Editing an antibody against a dihydrodipicolinate synthase family protein

The target, a dihydrodipicolinate synthase family protein from Actinomycetes: MTATSDPPPDTARFVAHLDARMRAGVLCFPLTPFTADGELDLGAFREYFAGQLEADPAAAFVACGTGEFFSLTLDEYSALLRTAVEVADGRVPVLAGVGYGWALARQFAERAVDAGADGGLLMPHYLVKA

The starting antibody Fv: VH: EVQLQQSGAELVKPGASVKLSCTASGFNTIYSQSHWVKQRPEQGLEWIGRISLAIGLSKYDPKFQGKATITADTSSNTAYLQLSSLTSEDTAVYYCARGNTLRYWGQGTTLTVSS VL: DIVLTQSQKFMSTSVGDRVSVTCKASQNIIIFLAWYQQKPGQSPKALIYSASYRFSGVPDRFTGSGSGTDFTLTISNVQSEDLAEYFCQQTLELPYTFGGGTKLEIK

This is the structural model for those sequences.
Amino acid sequence: MTATSDPPPDTARFVAHLDARMRAGVLCFPLTPFTADGELDLGAFREYFAGQLEADPAAAFVACGTGEFFSLTLDEYSALLRTAVEVADGRVPVLAGVGYGWALARQFAERAVDAGADGGLLMPHYLVKA
Amino acid sequence: EVQLQQSGAELVKPGASVKLSCTASGFNTIYSQSHWVKQRPEQGLEWIGRISLAIGLSKYDPKFQGKATITADTSSNTAYLQLSSLTSEDTAVYYCARGNTLRYWGQGTTLTVSS
Amino acid sequence: DIVLTQSQKFMSTSVGDRVSVTCKASQNIIIFLAWYQQKPGQSPKALIYSASYRFSGVPDRFTGSGSGTDFTLTISNVQSEDLAEYFCQQTLELPYTFGGGTKLEIK
Repeated sequence: MTATSDPPPDTARFVAHLDARMRAGVLCFPLTPFTADGELDLGAFREYFAGQLEADPAAAFVACGTGEFFSLTLDEYSALLRTAVEVADGRVPVLAGVGYGWALARQFAERAVDAGADGGLLMPHYLVKA
Repeated sequence: EVQLQQSGAELVKPGASVKLSCTASGFNTIYSQSHWVKQRPEQGLEWIGRISLAIGLSKYDPKFQGKATITADTSSNTAYLQLSSLTSEDTAVYYCARGNTLRYWGQGTTLTVSS
Repeated sequence: DIVLTQSQKFMSTSVGDRVSVTCKASQNIIIFLAWYQQKPGQSPKALIYSASYRFSGVPDRFTGSGSGTDFTLTISNVQSEDLAEYFCQQTLELPYTFGGGTKLEIK
């Protein structure tokens, strides 16, 4: 096994654990529900996402392609992620979509960290899956 | 059952440092956050900060920047709060809490800073 | 920082009554408010998250409601074991902040 010299020891262990889970299980890419007015529907998301997690997926990728990443404001993104982290409650890792150019990607990444996401998925021109 | 067990009461002198610990049992995931909360009768509950166990990144209330350092050892499922340059203002009960919503709470550790 | 105000510092009620504890936020926090119960000599216990969702094991006589800036914890059919201090907390942004608490006394 190659030594993990870049990240701190706890981060390297988390990455290895996540990688093992993702290789062995099903990935969840939840949809992001909106009301008829175009408002983010956190209540609907909560119930929907709780249902998705009953299948015990290996990880949940919130606010990615199917999660309407490019349609969310920073505030909507943050609220959606906080809700996902609350519903998952540490049982399933929650990964957040992160994209756009460097400056905006950093702002989304900061919001994902603050919301309690366990990691991020870079959203370039196409979705990268493990 | 999830339990958070905190280290015992501390009596320390002003100017010293102290390191409090909080070990979780019955909680087998590294995908959660560990928080520290200070309670004094006249000041109520004050959130000190948290560490994201997955990332190892700590965030603090600005009031505690430089005073508090939150770390964790995920292999032992233990979080730590180090308080430096202690004064009488640091006399309080300190709680650890686990989860994004502070779902699980430890029993509290009484810290007394006395000359 | 988001300030949470619990204007009722003390409340007194009787077993079987219905009581409401209020919490007002200094800015819109959507639904990101939690409620905690702290009985005398004990650590806080989580009751409600996201304004209205009970944690498992919390009796259904505890209900949370509200959004935006005005939030309420309602205790119906108050029991003697509900003697406690109740705190609200916002979880929208860091630093997380707590209300000043409301002490509920049971006659």

The site was largely helical, running from Phe14 and His17 across Arg82 and Glu86 to Leu42 and Arg46. Loops around Gly90 and Asp118 flanked it, with Asp114 nearby. Antibody residues carry H: or L: for the heavy or light chain, numbered sequentially along each, and unprefixed residues are the target's. All structures and changes in binding were computed, not measured.

1. The first variant was H:K59S + L:I31L. H:Lys59 in CDR-H2 formed a salt bridge with Asp114, while L:Ile31 in CDR-L1 had no steady contact. The pair was predicted to be neutral for binding, and the starting design remained the current lead. Neither new residue held on to the target, which suggests that the salt bridge was dispensable here.

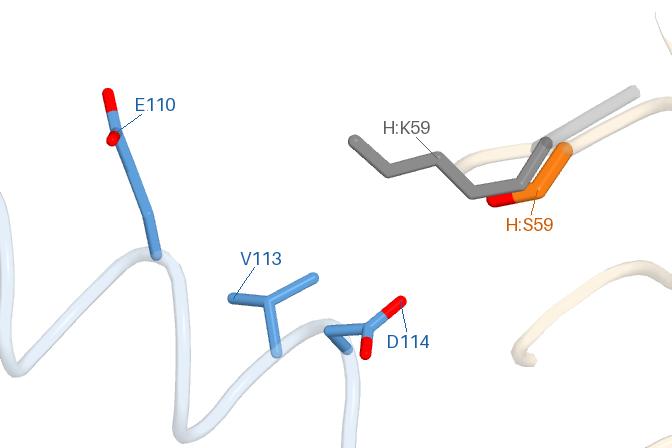
H:K59S near Glu110, Val113 and Asp114, with the old side chain gray, the new one orange and target residues blue. Dashes in these pictures mark polar contacts in a single prediction; only those that persist from model to model count as bonds in the text.

2. H:I55W enlarged a CDR-H2 residue that only grazed Thr11, Val113, Ala117 and Asp118. Modelled binding moved neither up nor down, and the edit was dropped. The tryptophan lay against Val113 and the loop from Ala117 to Gly119, hydrogen-bonding to the Ala117 backbone, but the extra contact brought no evident benefit.

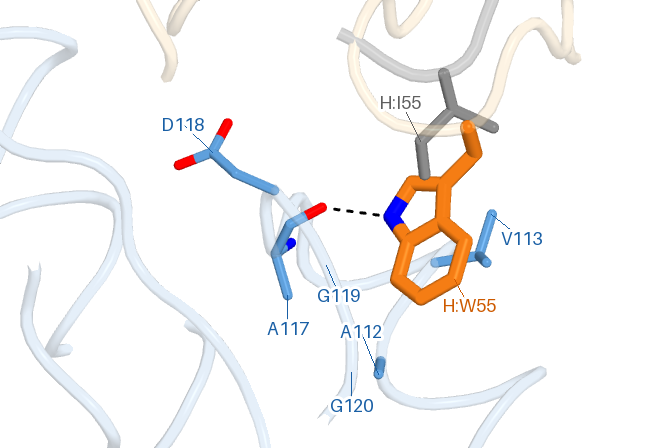
H:I55W beside Val113, Ala117, Asp118 and Gly119.

3. In H:A54M + L:T91S, the CDR-H2 alanine had rested on Phe14 and Asp118, and the CDR-L3 threonine had bonded to Arg82 through its backbone. The predicted grip was no tighter or looser, so neither edit was kept. Methionine retained Phe14 but not Asp118, and serine preserved the backbone bond, which needs no particular side chain.

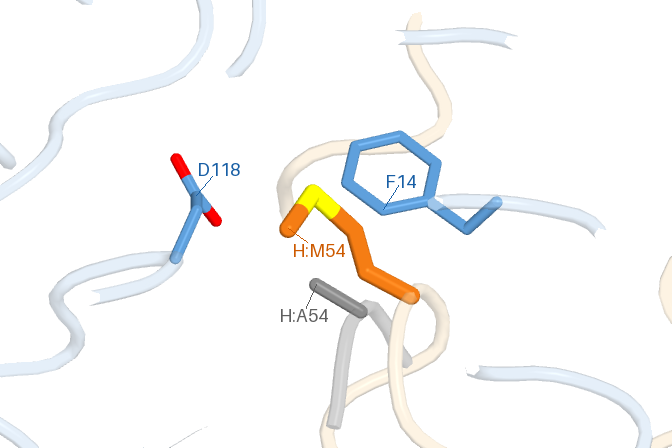
H:A54M with Phe14 and Asp118.

4. H:Y104T replaced a CDR-H3 tyrosine with no lasting target contact. Per the model, it probably left recognition intact, and the current lead stood. Threonine made no steady contact either, as befits a position outside the interface.

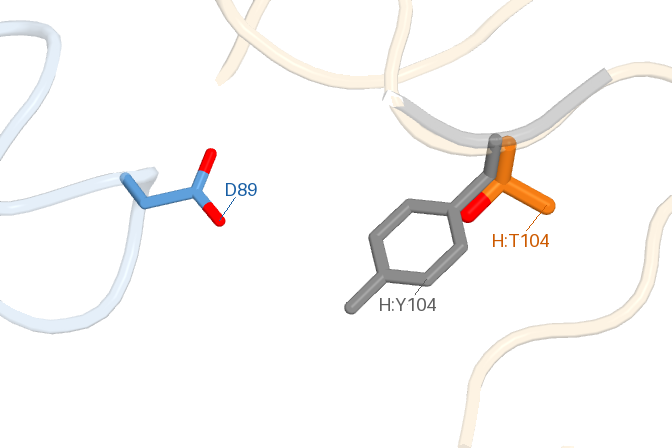
H:Y104T and the target's Asp89.

5. L:Y53N removed a CDR-L2 ring that leaned on Arg46. The variant was computed to be about equivalent to the current lead and was set aside. Asparagine also leaned on Arg46, so the ring seemed unnecessary for that contact.

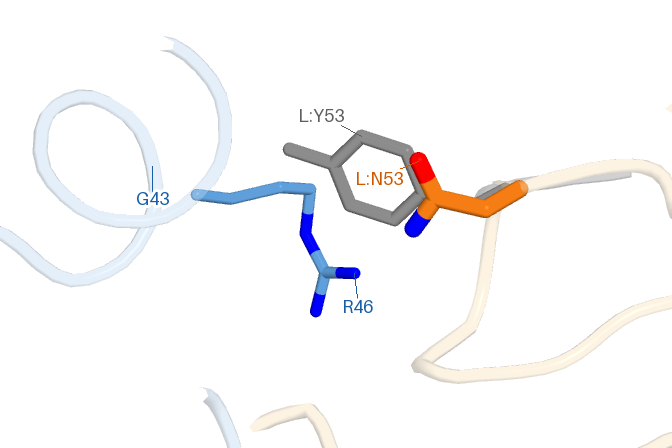
L:Y53N near Gly43 and Arg46.

6. L:L94K put a positive charge in CDR-L3, where leucine had packed against Asp114. It was predicted to be unfavorable for binding and was discarded. The lysine paired with Asp114, but H:Lys59 lost its own salt bridge there, and H:Arg50 let go of the Val113 and Asp114 backbone. The newcomer probably competed with basic residues already serving this patch.

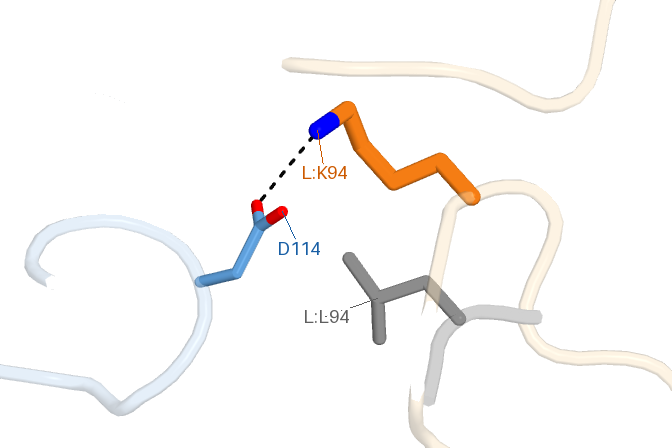
L:L94K next to Asp114.

7. H:T29N changed a CDR-H1 threonine that sat against Gly90. Modelled binding moved upward, and this variant became the current lead. Asparagine kept the packing and added a hydrogen bond to the Gly90 backbone, while H:Tyr31 gained contact with Val92. A glycine leaves its backbone accessible, which plausibly suited the amide.

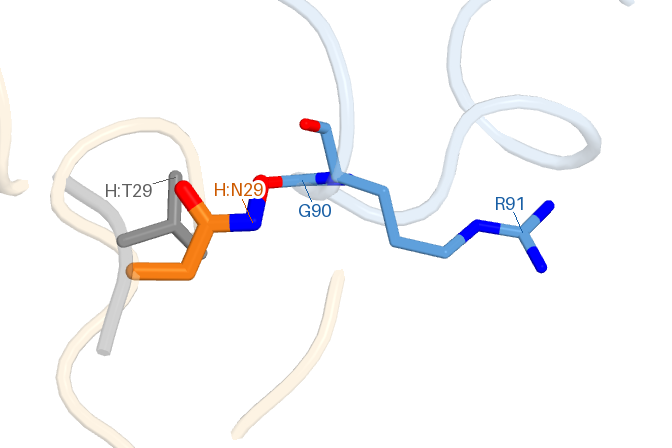
H:T29N beside Gly90 and Arg91.

8. H:I55W was next applied to the H:Asn29 design, where the isoleucine touched Phe14. The predicted grip was looser than before, and the edit was not kept. Tryptophan again went to Val113, Ala117 and Gly119, and the antibody shifted, costing H:Asn29 its packing on Gly90 and H:Tyr31 its contact with Val92. Accommodating the ring may have disturbed CDR-H1.

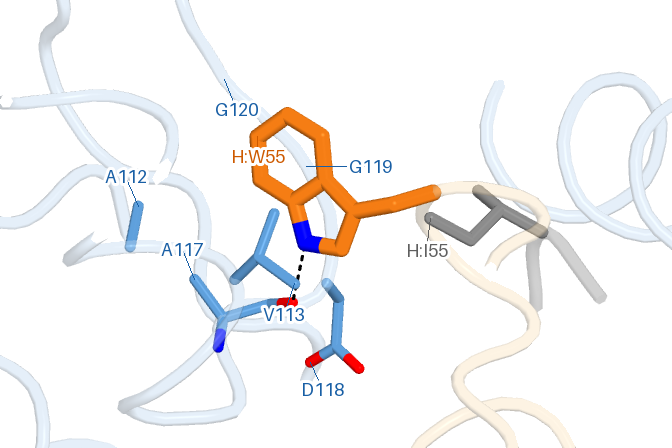
H:I55W near Val113, Ala117 and Gly119, with the old binder laid onto the new pose.

9. H:S52K lengthened a CDR-H2 serine that had no steady partner on the target. Per the model, it probably enhanced recognition, and it joined H:T29N in the current lead. The lysine formed a salt bridge with Asp118 and both packed against Gly116 and bonded to its backbone. Its reach and charge likely mattered because no other salt bridge had claimed this aspartate.

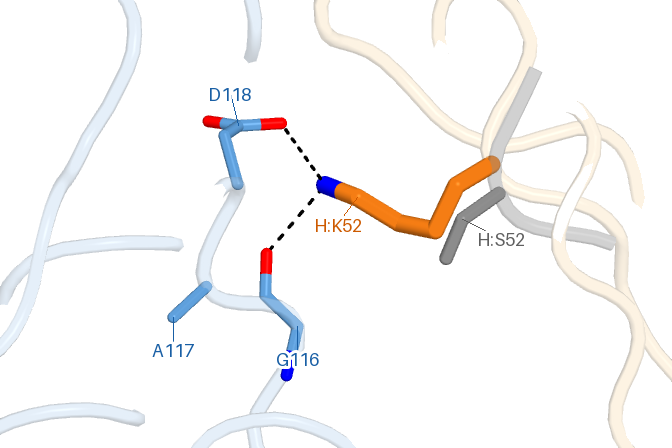
H:S52K with Gly116, Ala117 and Asp118.

10. H:I55W + L:L92N followed. H:Ile55 now touched Phe14 and Asp118, and L:Leu92 in CDR-L3 bonded to Arg82 through its backbone. The variant was computed to bind better than the current lead, and both edits were carried forward. This time tryptophan stayed on Phe14 and Asp118 and hydrogen-bonded to Thr11, while asparagine kept the Arg82 bond. H:Lys52 may have favored this placement of the ring, but neither edit was tried alone on this background, so the credit cannot be assigned.

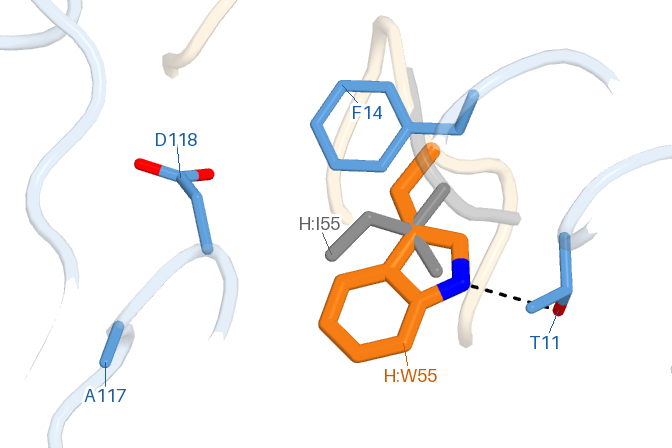
H:I55W among Thr11, Phe14, Ala117 and Asp118.

11. L:S50V altered a CDR-L2 serine that hydrogen-bonded to Arg46 and Glu86. It was predicted to be strongly unfavorable for binding and was rejected. Valine merely pressed against Glu86, and H:Tyr31 lost its backbone bond with Gly90. A branched, nonpolar side chain probably fitted poorly between these charged residues.

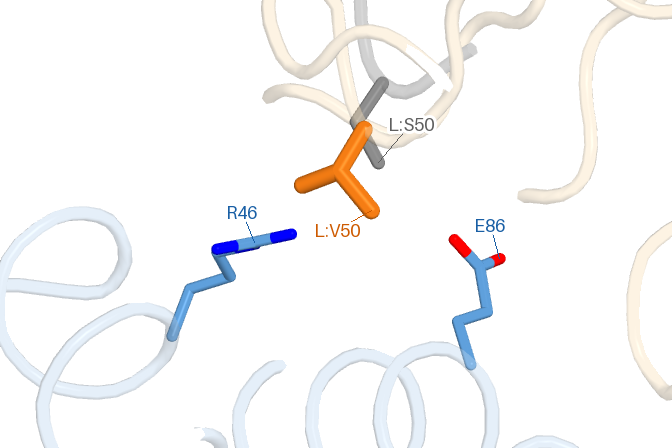
L:S50V with Arg46 and Glu86.

12. H:A54D introduced an acid where alanine had rested on Phe14. Modelled binding moved downward, so alanine stayed. The aspartate still touched Phe14 but lay close to Asp118, and H:Trp55 lost its packing on that residue. Repulsion between the carboxylates was the likely cause.

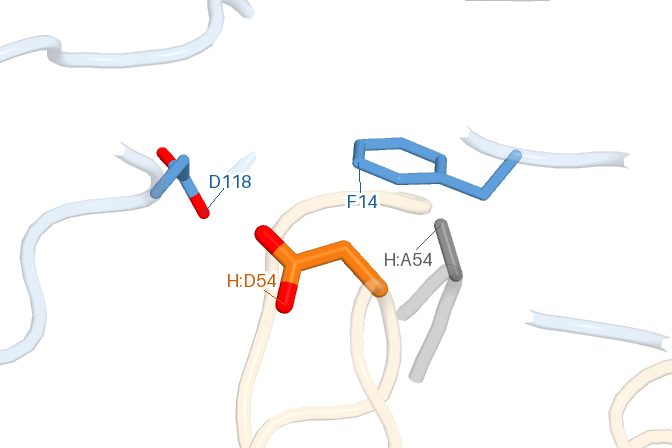
H:A54D beside Phe14 and Asp118.

13. H:S32A removed the hydroxyl from a CDR-H1 residue that just brushed Asp89 and Gly90. The predicted grip was essentially unchanged, and the edit was left out. Alanine brushed the same residues, suggesting that the hydroxyl had contributed little.

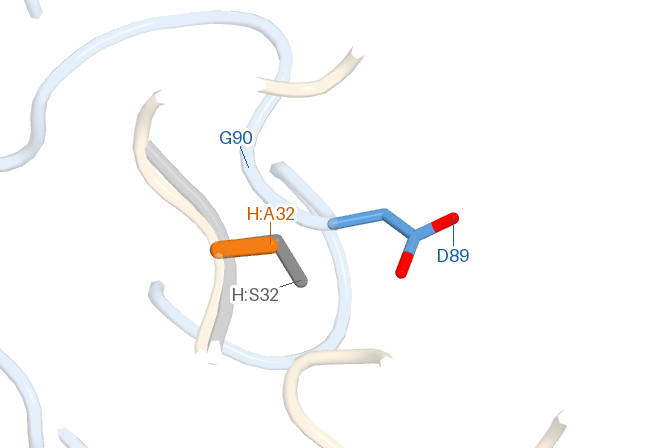
H:S32A near Asp89 and Gly90.

14. L:Y53N was tried on the current lead, whose tyrosine still lay against Arg46. Per the model, recognition probably stayed intact, and the tyrosine was retained. As in variant 5, asparagine maintained the Arg46 contact.

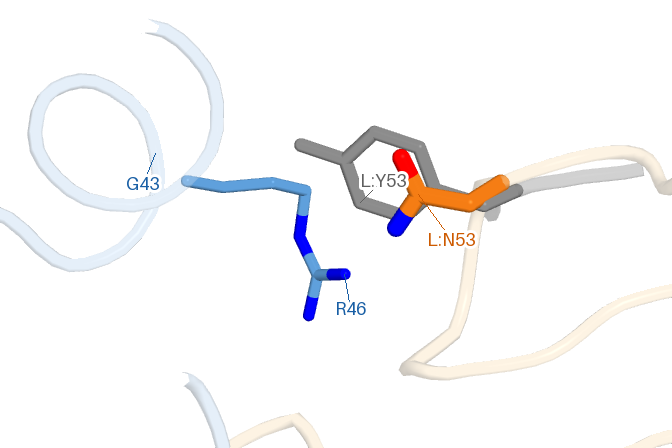
L:Y53N alongside Gly43 and Arg46.

15. L:S50T added a methyl group to the serine that linked Arg46 and Glu86. The variant was computed to bind far worse than the current lead and was dropped. Threonine bonded to Arg46 but not Glu86, which instead paired with L:Thr91. A hydroxyl alone was apparently not enough: threonine and valine both branch at the beta carbon, and that bulk may have prevented the link that serine made.

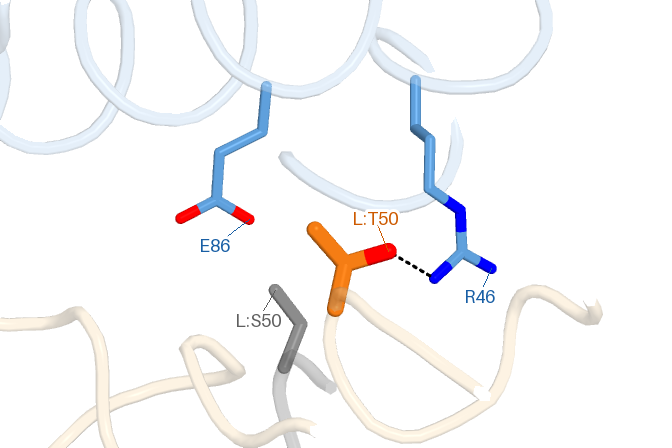
L:S50T with Arg46 and Glu86.

16. L:Y53F took the hydroxyl off the tyrosine resting on Arg46. It was predicted to be unfavorable for binding and was not adopted. Phenylalanine still rested on Arg46, so the contacts did not explain the loss. Since asparagine was tolerated, the position may prefer a polar group.

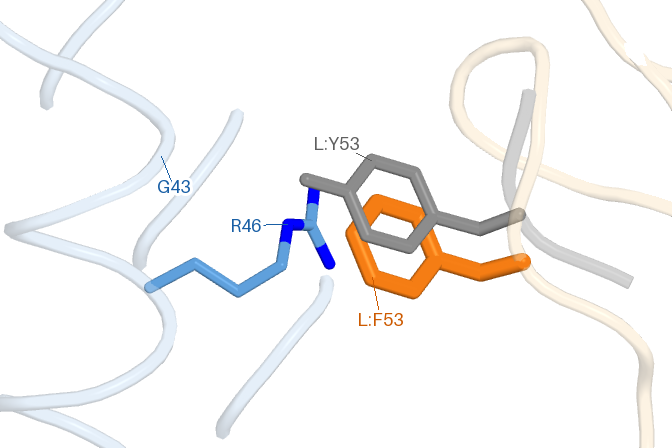
L:Y53F near Gly43 and Arg46.

17. H:K52Y replaced the lysine that engaged Asp118 and the Gly116 backbone. Modelled binding moved sharply downward, and the lysine stayed. Tyrosine kept the Gly116 bond but could not form the salt bridge, and H:Tyr31 lost contact with Arg21. Together with variant 9, this pointed to the positive charge as the valuable feature.

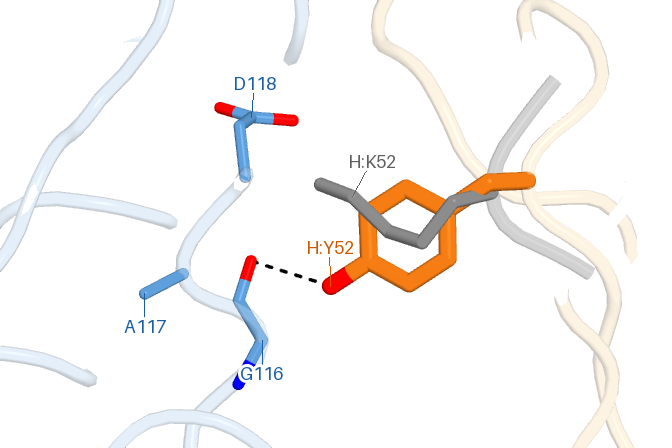
H:K52Y beside Gly116, Ala117 and Asp118.

The best design was variant 10, carrying H:T29N + H:S52K + H:I55W + L:L92N. It was predicted to bind far better than the start, with a confidently modelled interface.

Its sequence: VH: EVQLQQSGAELVKPGASVKLSCTASGFNNIYSQSHWVKQRPEQGLEWIGRIKLAWGLSKYDPKFQGKATITADTSSNTAYLQLSSLTSEDTAVYYCARGNTLRYWGQGTTLTVSS VL: DIVLTQSQKFMSTSVGDRVSVTCKASQNIIIFLAWYQQKPGQSPKALIYSASYRFSGVPDRFTGSGSGTDFTLTISNVQSEDLAEYFCQQTNELPYTFGGGTKLEIK

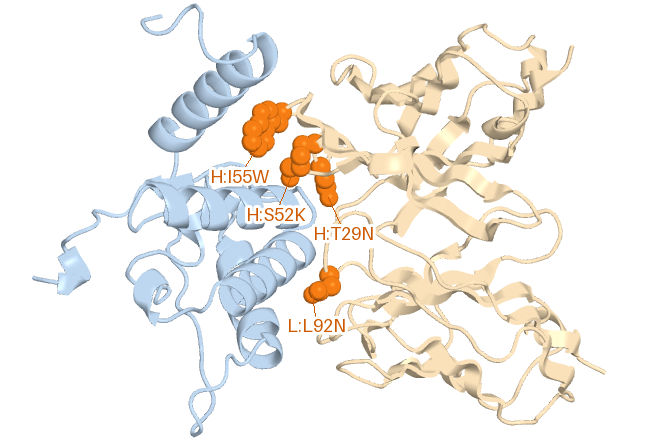
The final complex, with the target pale blue, the binder pale orange and side chains that differ from the start as orange spheres.

For this target, the predictions favor a long, positively charged side chain at H:52 to meet Asp118, an asparagine at H:29 to bond with the backbone around Asp89 and Gly90, and a small, unbranched serine at L:50 between Arg46 and Glu86. They favor tryptophan at H:55, against Phe14, only in the company of H:Lys52 and L:Asn92. A side chain with a polar group appears to suit L:53.

The rest of the modelled interface relies largely on residues that were never varied. H:Tyr31 spans Phe14, His17, Arg21 and the Gly90 loop, H:Arg50 holds the Val113 and Asp114 backbone, H:Asn100 and H:Thr101 meet Val85 and Glu86, and L:Phe32 and L:Tyr96 engage Arg82. The predictions argue against branching at L:50, an acid at H:54, tyrosine at H:52, phenylalanine at L:53, and a lysine at L:94, where Asp114 already has basic partners.